The target is a FkbM family methyltransferase from Hyphomicrobiales, or possibly one domain of it.

Target sequence: MQPATSPEIVECRGVRLDLSHPLFTEKLRRAVERGWYEGAEARASEIMVRPGDRVVEFGGGCGFISSFMALTHADITIECVEANPELLALIEHHHRLNGVTCATLHHELAAREDGTADFYVTTDFWASSTRPGAEARRVEVPARAISKRLDEWDPQVVVMDVEGAELELLADPLPSKLRALVLELHPDIYGLPGVKAVMDGLSKQGFAYVPEGSEHAVTAWARVDALA

Starting binder sequence: GLYSSDDVFDAALRVAEERGLSEPLAEGILYVIYYAPPKVTEAEVKRAIIRYLREEGFSEEDVREAIAVAEEAFRRLQ

Modelled complex:
């Protein structure tokens, strides 16, 4: 009899995903099967990334979007930032499974200043809330200033899904050479005033909303001066 | 009250299966909840379902059944 933890490989948008990992709840498994899983981000990155781009992804998830970009676009490089230590092995696994060699994974939290931050992880998060003993554990993670990392990596494209931190992270100017941003907004966290603040900041820097790259809370932005 | 959209999704999935909804109708309900904010009210979810299903050309009978599924899902979470 085979162990219950055997790999379960499913293809979504040309990316192989191992659904045996506990991250894939019934909801997420169905989303993968239906092609809904991170579909807005995939379509946005398909439109906004160009061959040869240096890309930074803040919020690596399970490695799906970084794998999708690597398989879709020629000659790109990806700096993938993920704070959750429980996701690092999964991201690496998916990169290997898909033959992705252009992505570098960084275990750090994107922040306004260098330092350390607490990150809260549950190993039993997917267990019912009625089960005794479910616990979150605290992990200390390096915090790295986004301005310094973007100066170092000098990207043309940033892909960002950081669960509300974008409000603070995008308060400071982005590098002048940055051509495009794919950003998931979180109005459930900071409301419409926060959405307005993010959009105003991008507009002041010359970014325009790109309707064809936007869907639901996933928004695409292009710097008008770079649209020569 | 506010509910986790993950909990609503799981409950709606079970209710749709128990009631034997057609696959297109069940998919439409679950699609709406999948893209819902992390915390939702029953009214928000029902409005989103009604809007989406009508835009997609579902019958009013289908809309009524989808609303019944949503209502039962929320009852189970109370």
């Amino acid at each position: 009899m085979q162990p219950a933890t055997s790999p379960e490989i499913v293809e979504c948008r040309g990316v192989r995903l191992d659904l045996s990992h506990p991250l894939f709840t019934e909801k997420l498994r169905r989303a993968v099967e239906r092609g809904w899983y991170e579909g807005a981000e995939a379509r946005a990155s398909e439109i906004m990334v160009r061959p040869g781009d240096r890309v930074v992804e803040f919020g690596g998830g399970c490695g799906f979007i970084s794998s999708f970009m690597a398989l879709t676009h020629a000659d790109i490089t990806i700096e993938c930032v993920e704070a959750n230590p429980e996701l690092l092995a999964l991201i690496e696994h998916h990169h290997r499974l898909n033959g992705v060699t252009c992505a570098t994974l960084h275990h750090e939290l994107a922040a306004r200043e260098d330092g350390t931050a607490d990150f809260y992880v549950t190993t039993d998060f997917w267990a019912s809330s009625t089960r005794p003993g479910a616990e979150a554990r605290r992990v200390e993670v390096p915090a790295r200033a986004i301005s310094k990392r973007l100066d170092e990596w000098d990207p043309q494209v940033v892909v960002m899904d950081v669960e509300g931190a974008e409000l603070e992270l995008l308060a400071d100017p982005l590098p002048s050479k940055l051509r495009a941003l794919v950003l998931e907004l979180h109005p459930d966290i900071y409301g419409l005033p926060g959405v307005k603040a993010v959009m105003d900041g991008l507009s002041k820097q010359g970014f325009a909303y790109v309707p064809e790259g936007s869907e639901h809370a996933v928004t695409a932005w292009a710097r008008v001066d770079a649209l020569a | 009250g506010l509910y986790s959209s993950d909990d609503v999704f799981d409950a709606a999935l079970r209710v749709a299966e128990e009631r034997g909804l057609s696959e297109p109708l069940a998919e439409g309900i679950l699609y709406v909840i999948y893209y819902a904010p992390p915390k939702v009210t029953e009214a928000e979810v029902k409005r989103a379902i009604i809007r989406y299903l009508r835009e997609e050309g579902f019958s009013e009978e289908d809309v009524r059944e989808a609303i019944a599924v949503a209502e039962e899902a929320f009852r189970r979470l109370q």

All structures and binding effects described here were predicted by a model, and none was measured in an experiment.

## Variant 1: D10A and Y34T

Combining D10A in the binder's first helix with Y34T in its second was predicted to weaken binding. D10 had only grazed target K27, whereas Y34 had rested against target K27, A31 and W36. The variant could not be placed reliably on the target. Losing the tyrosine ring seemed the likelier cause, though the mutations were not separated. The starting design remained the current lead.

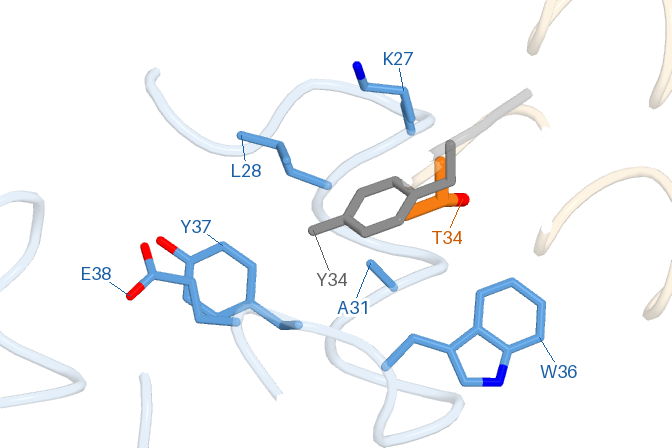
Y34T near target K27, A31 and W36, with the old side chain in gray, the new one in orange and target residues in blue. Only one of the repeated predictions is pictured each time, with dashes for its possible hydrogen bonds; a bond that most other predictions lack is treated as absent in the text.

## Variant 2: Y31H and Y35V

With Y31H and Y35V, both in helix 2, the design ranked lower than the current lead. Y31 had leaned on target W36, while Y35 had hydrogen-bonded to that residue's backbone and touched target H216. Smaller side chains may have covered this aromatic patch less well, but there was no dependable model of the complex to check.

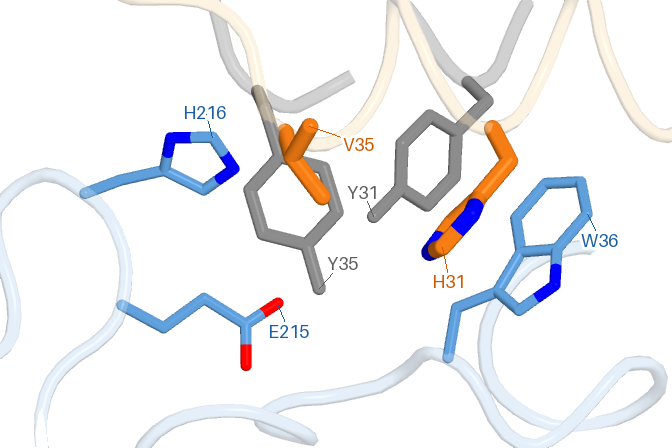
Y31H and Y35V beside target W36, E215 and H216.

## Variant 3: D10Y and Y35E

Predicted affinity rose sharply with D10Y in helix 1 and Y35E in helix 2, and this variant became the current lead. Where the aspartate had hardly reached the target, Y10 lay against target E26 and K27 and made hydrogen bonds to T25 and the K27 backbone.

E35 gave up the tyrosine's hydrogen bond and only brushed target W36 and H216. The contacts therefore pointed to Y10 as the source of the gain, although neither mutation was tested alone.

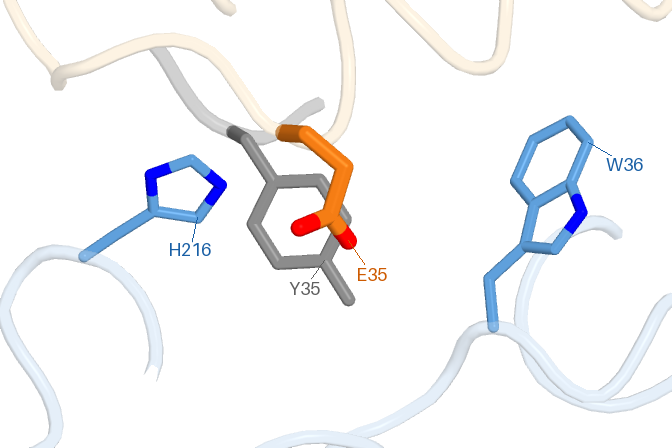
Y35E alongside target W36 and H216.

## Variant 4: L13Y and P38H

L13Y in helix 1, paired with P38H in the loop after helix 2, was computed to be strongly unfavorable. Y13 kept the leucine's contact with target E26 and added R30, and H38 met target D188 as the proline had. A like-charge approach between binder E17 and target E26 also disappeared. These contacts did not explain the result.

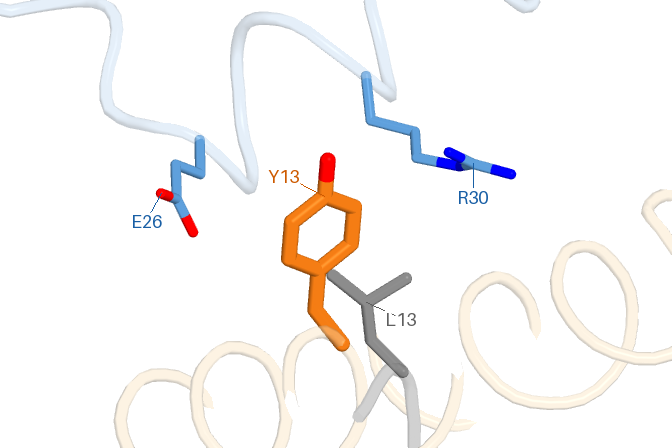
L13Y next to target E26 and R30.

## Variant 5: Y10W and E23R

The variant carrying Y10W in helix 1 and E23R in helix 2 ranked far lower than the current lead, and its position on the target was uncertain. Tryptophan is bulkier than tyrosine and lacks its hydroxyl, so it may have fitted poorly by target T25, E26 and K27. E23R put a positive charge where the starting glutamate had paired with target R34, inviting repulsion. Either could have been responsible.

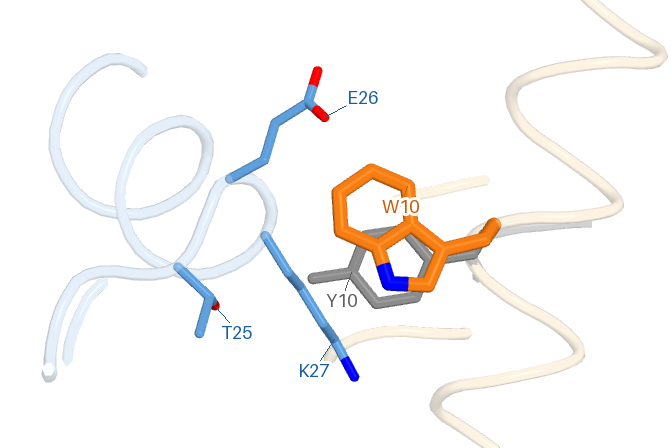
Y10W with target T25, E26 and K27.

## Variant 6: A26I

On its own, A26I in helix 2 left predicted affinity essentially unchanged. Neither alanine nor isoleucine made lasting contact with the target. A salt bridge appeared between binder E23 and target R30 without evident benefit, and the current lead stayed as it was.

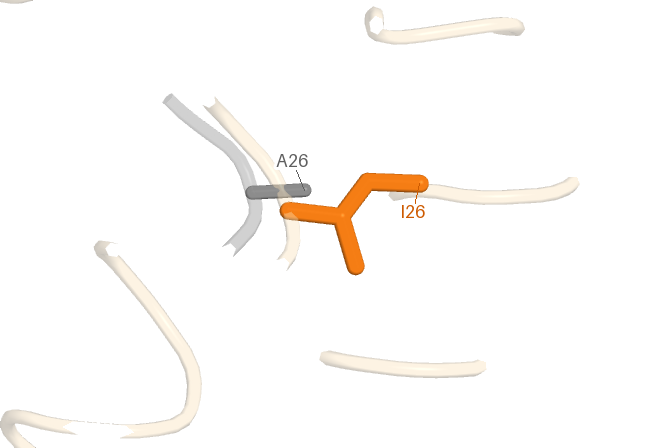
A26I, with no target residue near enough to be shown.

## Variant 7: Y10F and L30V

Together, Y10F in helix 1 and L30V in helix 2 were predicted to weaken binding greatly. F10 still lay against target E26 and K27, but the hydrogen bonds to T25 and the K27 backbone were gone. The shorter V30 held on to target W36 but lost the leucine's contact with target R30. Both mutations looked conservative, yet each removed an interaction that may have mattered.

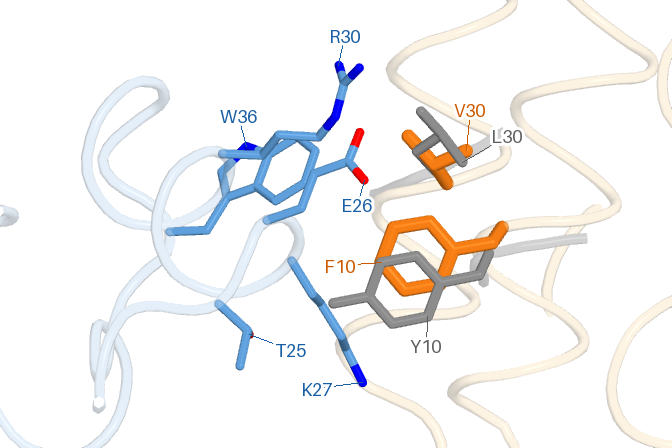
Y10F and L30V among target T25, E26, K27, R30 and W36.

## Variant 8: L21A and P37D

Predicted affinity fell with two loop mutations, L21A and P37D. Neither position consistently touched the target before or after, so contacts offered no explanation. Removing a leucine's bulk or a proline's rigidity might have affected the binder's own fold.

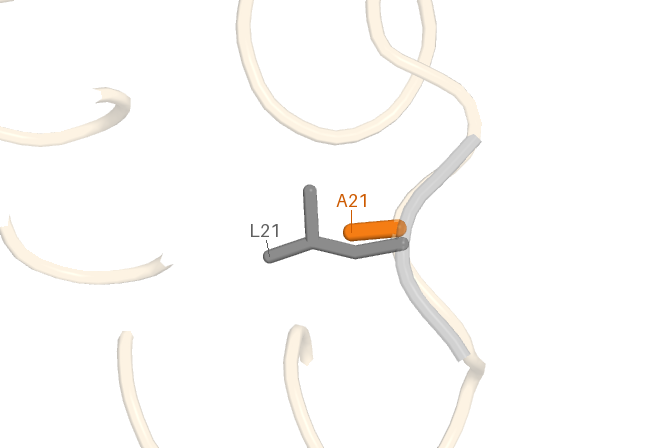
L21A, with no target residue within drawing distance.

## Variant 9: L30D

The single mutation L30D in helix 2 was computed to be highly unfavorable. Leucine had nestled against target R30 and W36. Aspartate still touched W36 and formed salt bridges with target R30 and R34, and binder R14 gained one with target E26. However, binder E27 lost its bridge to R34.

The new charge pairs apparently could not replace hydrophobic packing. Stripping water from a carboxylate is costly, which may make it a poor neighbor for the target's tryptophan.

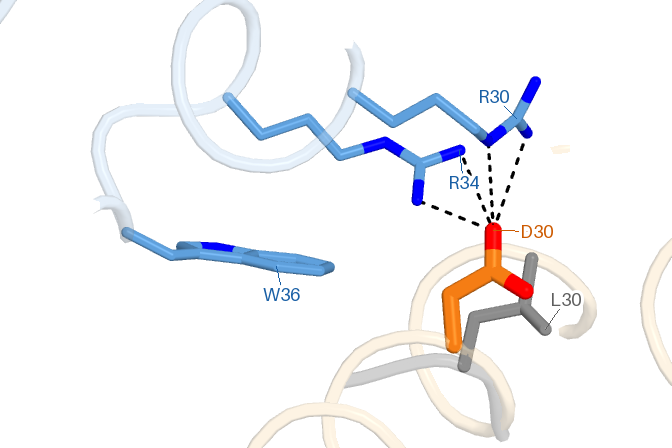
L30D facing target R30, R34 and W36.

## Variant 10: E44S and I49L

With E44S and I49L in helix 3, the design ranked about level with the current lead, and neither mutation was kept. The old and new side chains alike had no regular contact with the target, consistent with a neutral result.

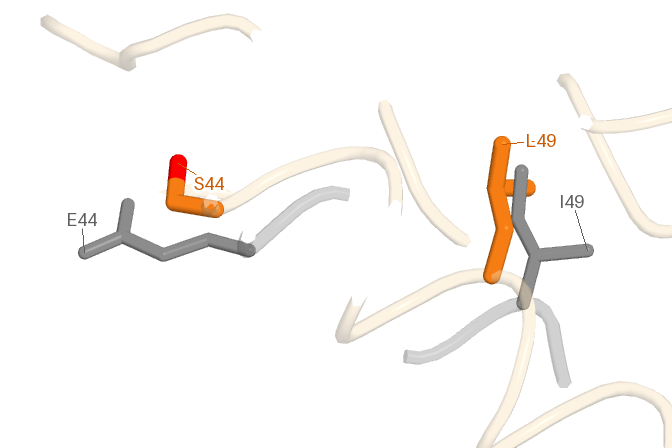
E44S and I49L, with no target residue close enough to appear.

## Variant 11: Y34D

Y34D in helix 2 caused a steep fall in predicted affinity. A short, charged side chain replaced the ring that had spanned target K27, A31 and W36, and no trustworthy bound arrangement emerged. As a single mutation, it supported the suspicion raised by Y34T that this site needs a large packing surface.

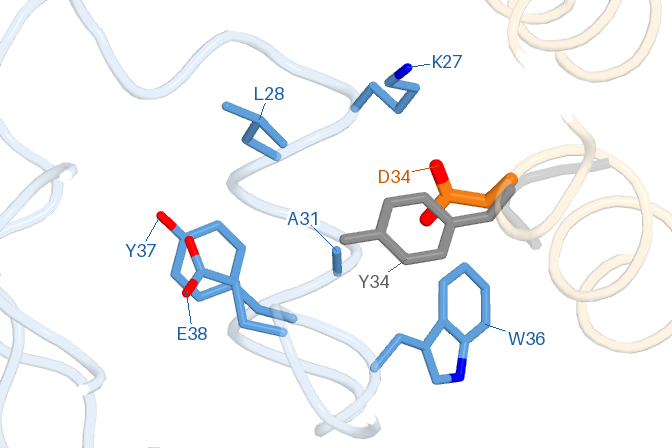
Y34D, overlaid on the earlier design's pose, near target K27, A31 and W36.

## Variant 12: F9W and A26I

F9W in helix 1 and A26I in helix 2 were predicted to strengthen binding, and both passed into the current lead. In the previous lead, F9 had touched only target K27, while the larger W9 reached R30 as well. I26 just skimmed target R30, and binder E23 gained a salt bridge to that arginine.

A26I alone had produced the same bridge with no benefit, so the gain probably came from the tryptophan or from the two working together.

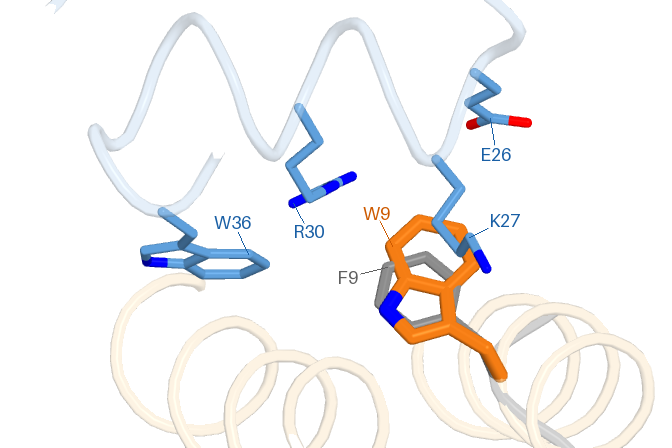
F9W beside target E26, K27, R30 and W36.

## Variant 13: L13Y and E35Y

Making L13Y in helix 1 along with the helix 2 reversion E35Y lowered predicted affinity. L13 had made only glancing contact with target E26 and R30, while Y13 pressed against both and hydrogen-bonded to R30. Y35 regained its hydrogen bond to the target W36 backbone and its packing with H216.

The added contacts left the decline unexplained. Both variants containing L13Y ranked lower, making it a suspect, but it was never tested alone.

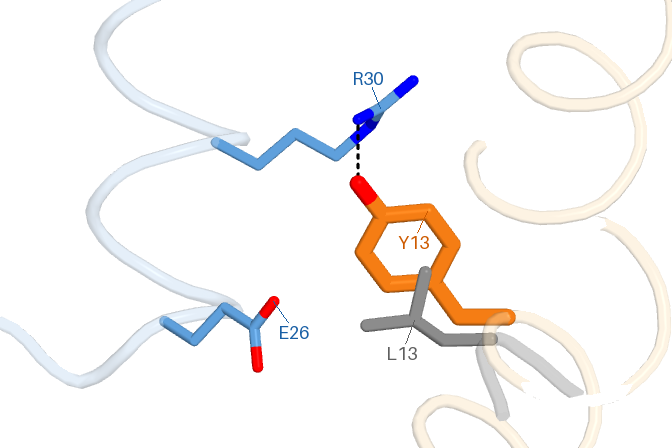
L13Y alongside target E26 and R30.

## Variant 14: E23R and E27L

The helix 2 pair E23R and E27L ranked far below the current lead. E23 had formed a salt bridge with target R30, and E27 had formed one with target R34 while also touching W36. The variant had no reliable binding geometry. Removing two acids and adding a positive charge opposite two arginines plausibly spoiled the charge match.

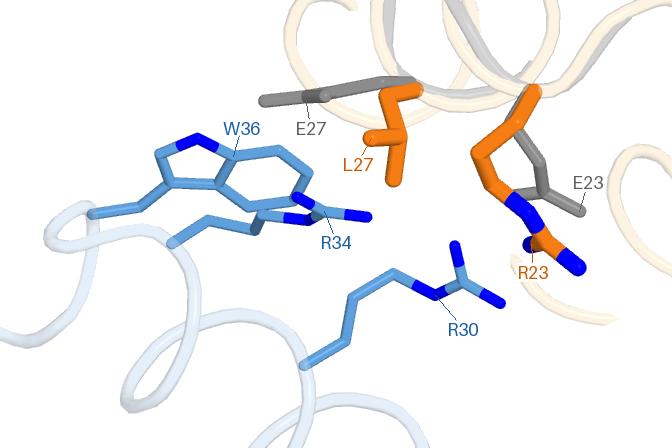
E23R and E27L, superimposed on the earlier design's pose, with target R30, R34 and W36.

## Variant 15: I26F and E27S

I26F and E27S, also in helix 2, were computed to be unfavorable. F26 made no more than the isoleucine's faint contact with target R30. S27 hydrogen-bonded to target R34 but gave up the glutamate's salt bridge and packing, and binder Y10 lost its hydrogen bond to target T25. The missing charge was a reasonable explanation, though the phenylalanine could have contributed.

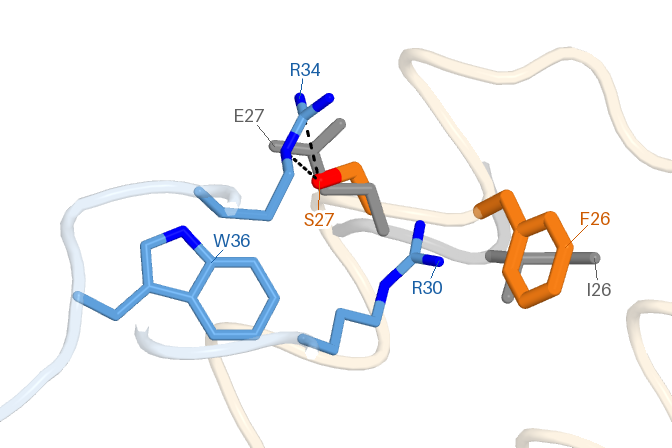
I26F and E27S near target R30, R34 and W36.

## Variant 16: E27D

Predicted affinity rose with E27D in helix 2, making this variant the current lead. Glutamate had formed a salt bridge with target R34 only. Aspartate bridged both target R30 and R34 while staying in contact with W36. Being one carbon shorter, it seemed to hold the same charge in a better place.

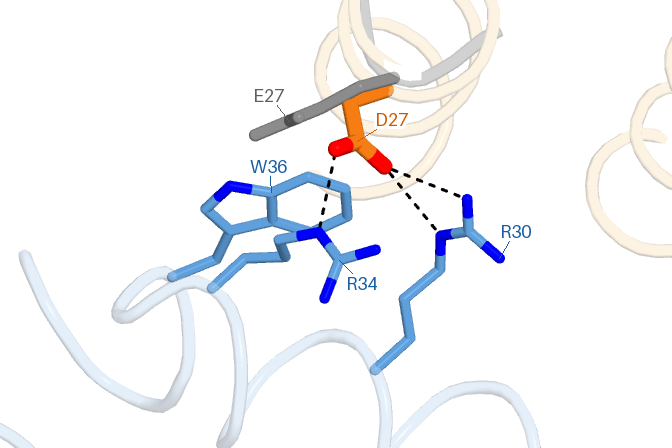
E27D with target R30, R34 and W36.

## The highest-ranked design

Variant 16 was the best overall and ranked far higher than the start. It carried F9W, D10Y, A26I, E27D and Y35E.

Final binder sequence: GLYSSDDVWYAALRVAEERGLSEPLIDGILYVIYEAPPKVTEAEVKRAIIRYLREEGFSEEDVREAIAVAEEAFRRLQ

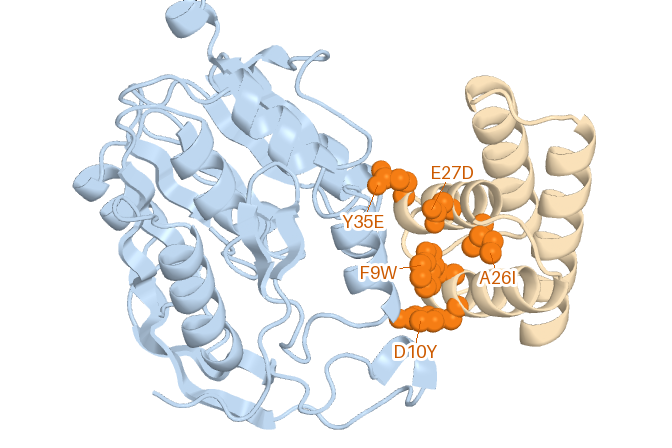
The whole final complex, with the target in pale blue, the binder in pale orange and side chains that differ from the start as orange spheres.

## What this target wants from a binder

The predictions favored aromatic and hydrophobic side chains around target K27, R30 and W36, bordered by acids. On binder helix 1, that meant tryptophan at position 9 and tyrosine at 10, which combined ring packing with a hydrogen bond to the target K27 backbone. Both arrived with other mutations, so their individual value was inferred. Binder D6, never varied, added a salt bridge to K27.

On binder helix 2, the predictions favored leucine at 30 and tyrosine at 34, with Y31 also covering target W36. Acids at binder positions 23 and 27 suited target R30 and R34, and aspartate ranked above glutamate at 27.

The clearest thing to avoid was aspartate at binder position 30 or 34. Paired mutations also argued against removing the acids at 23 and 27, replacing Y10, placing tyrosine at 13 or changing L21 and P37 together. Extra contacts did not guarantee higher predicted affinity: an aspartate bridging the same two target arginines was favorable at binder position 27 and strongly unfavorable at 30.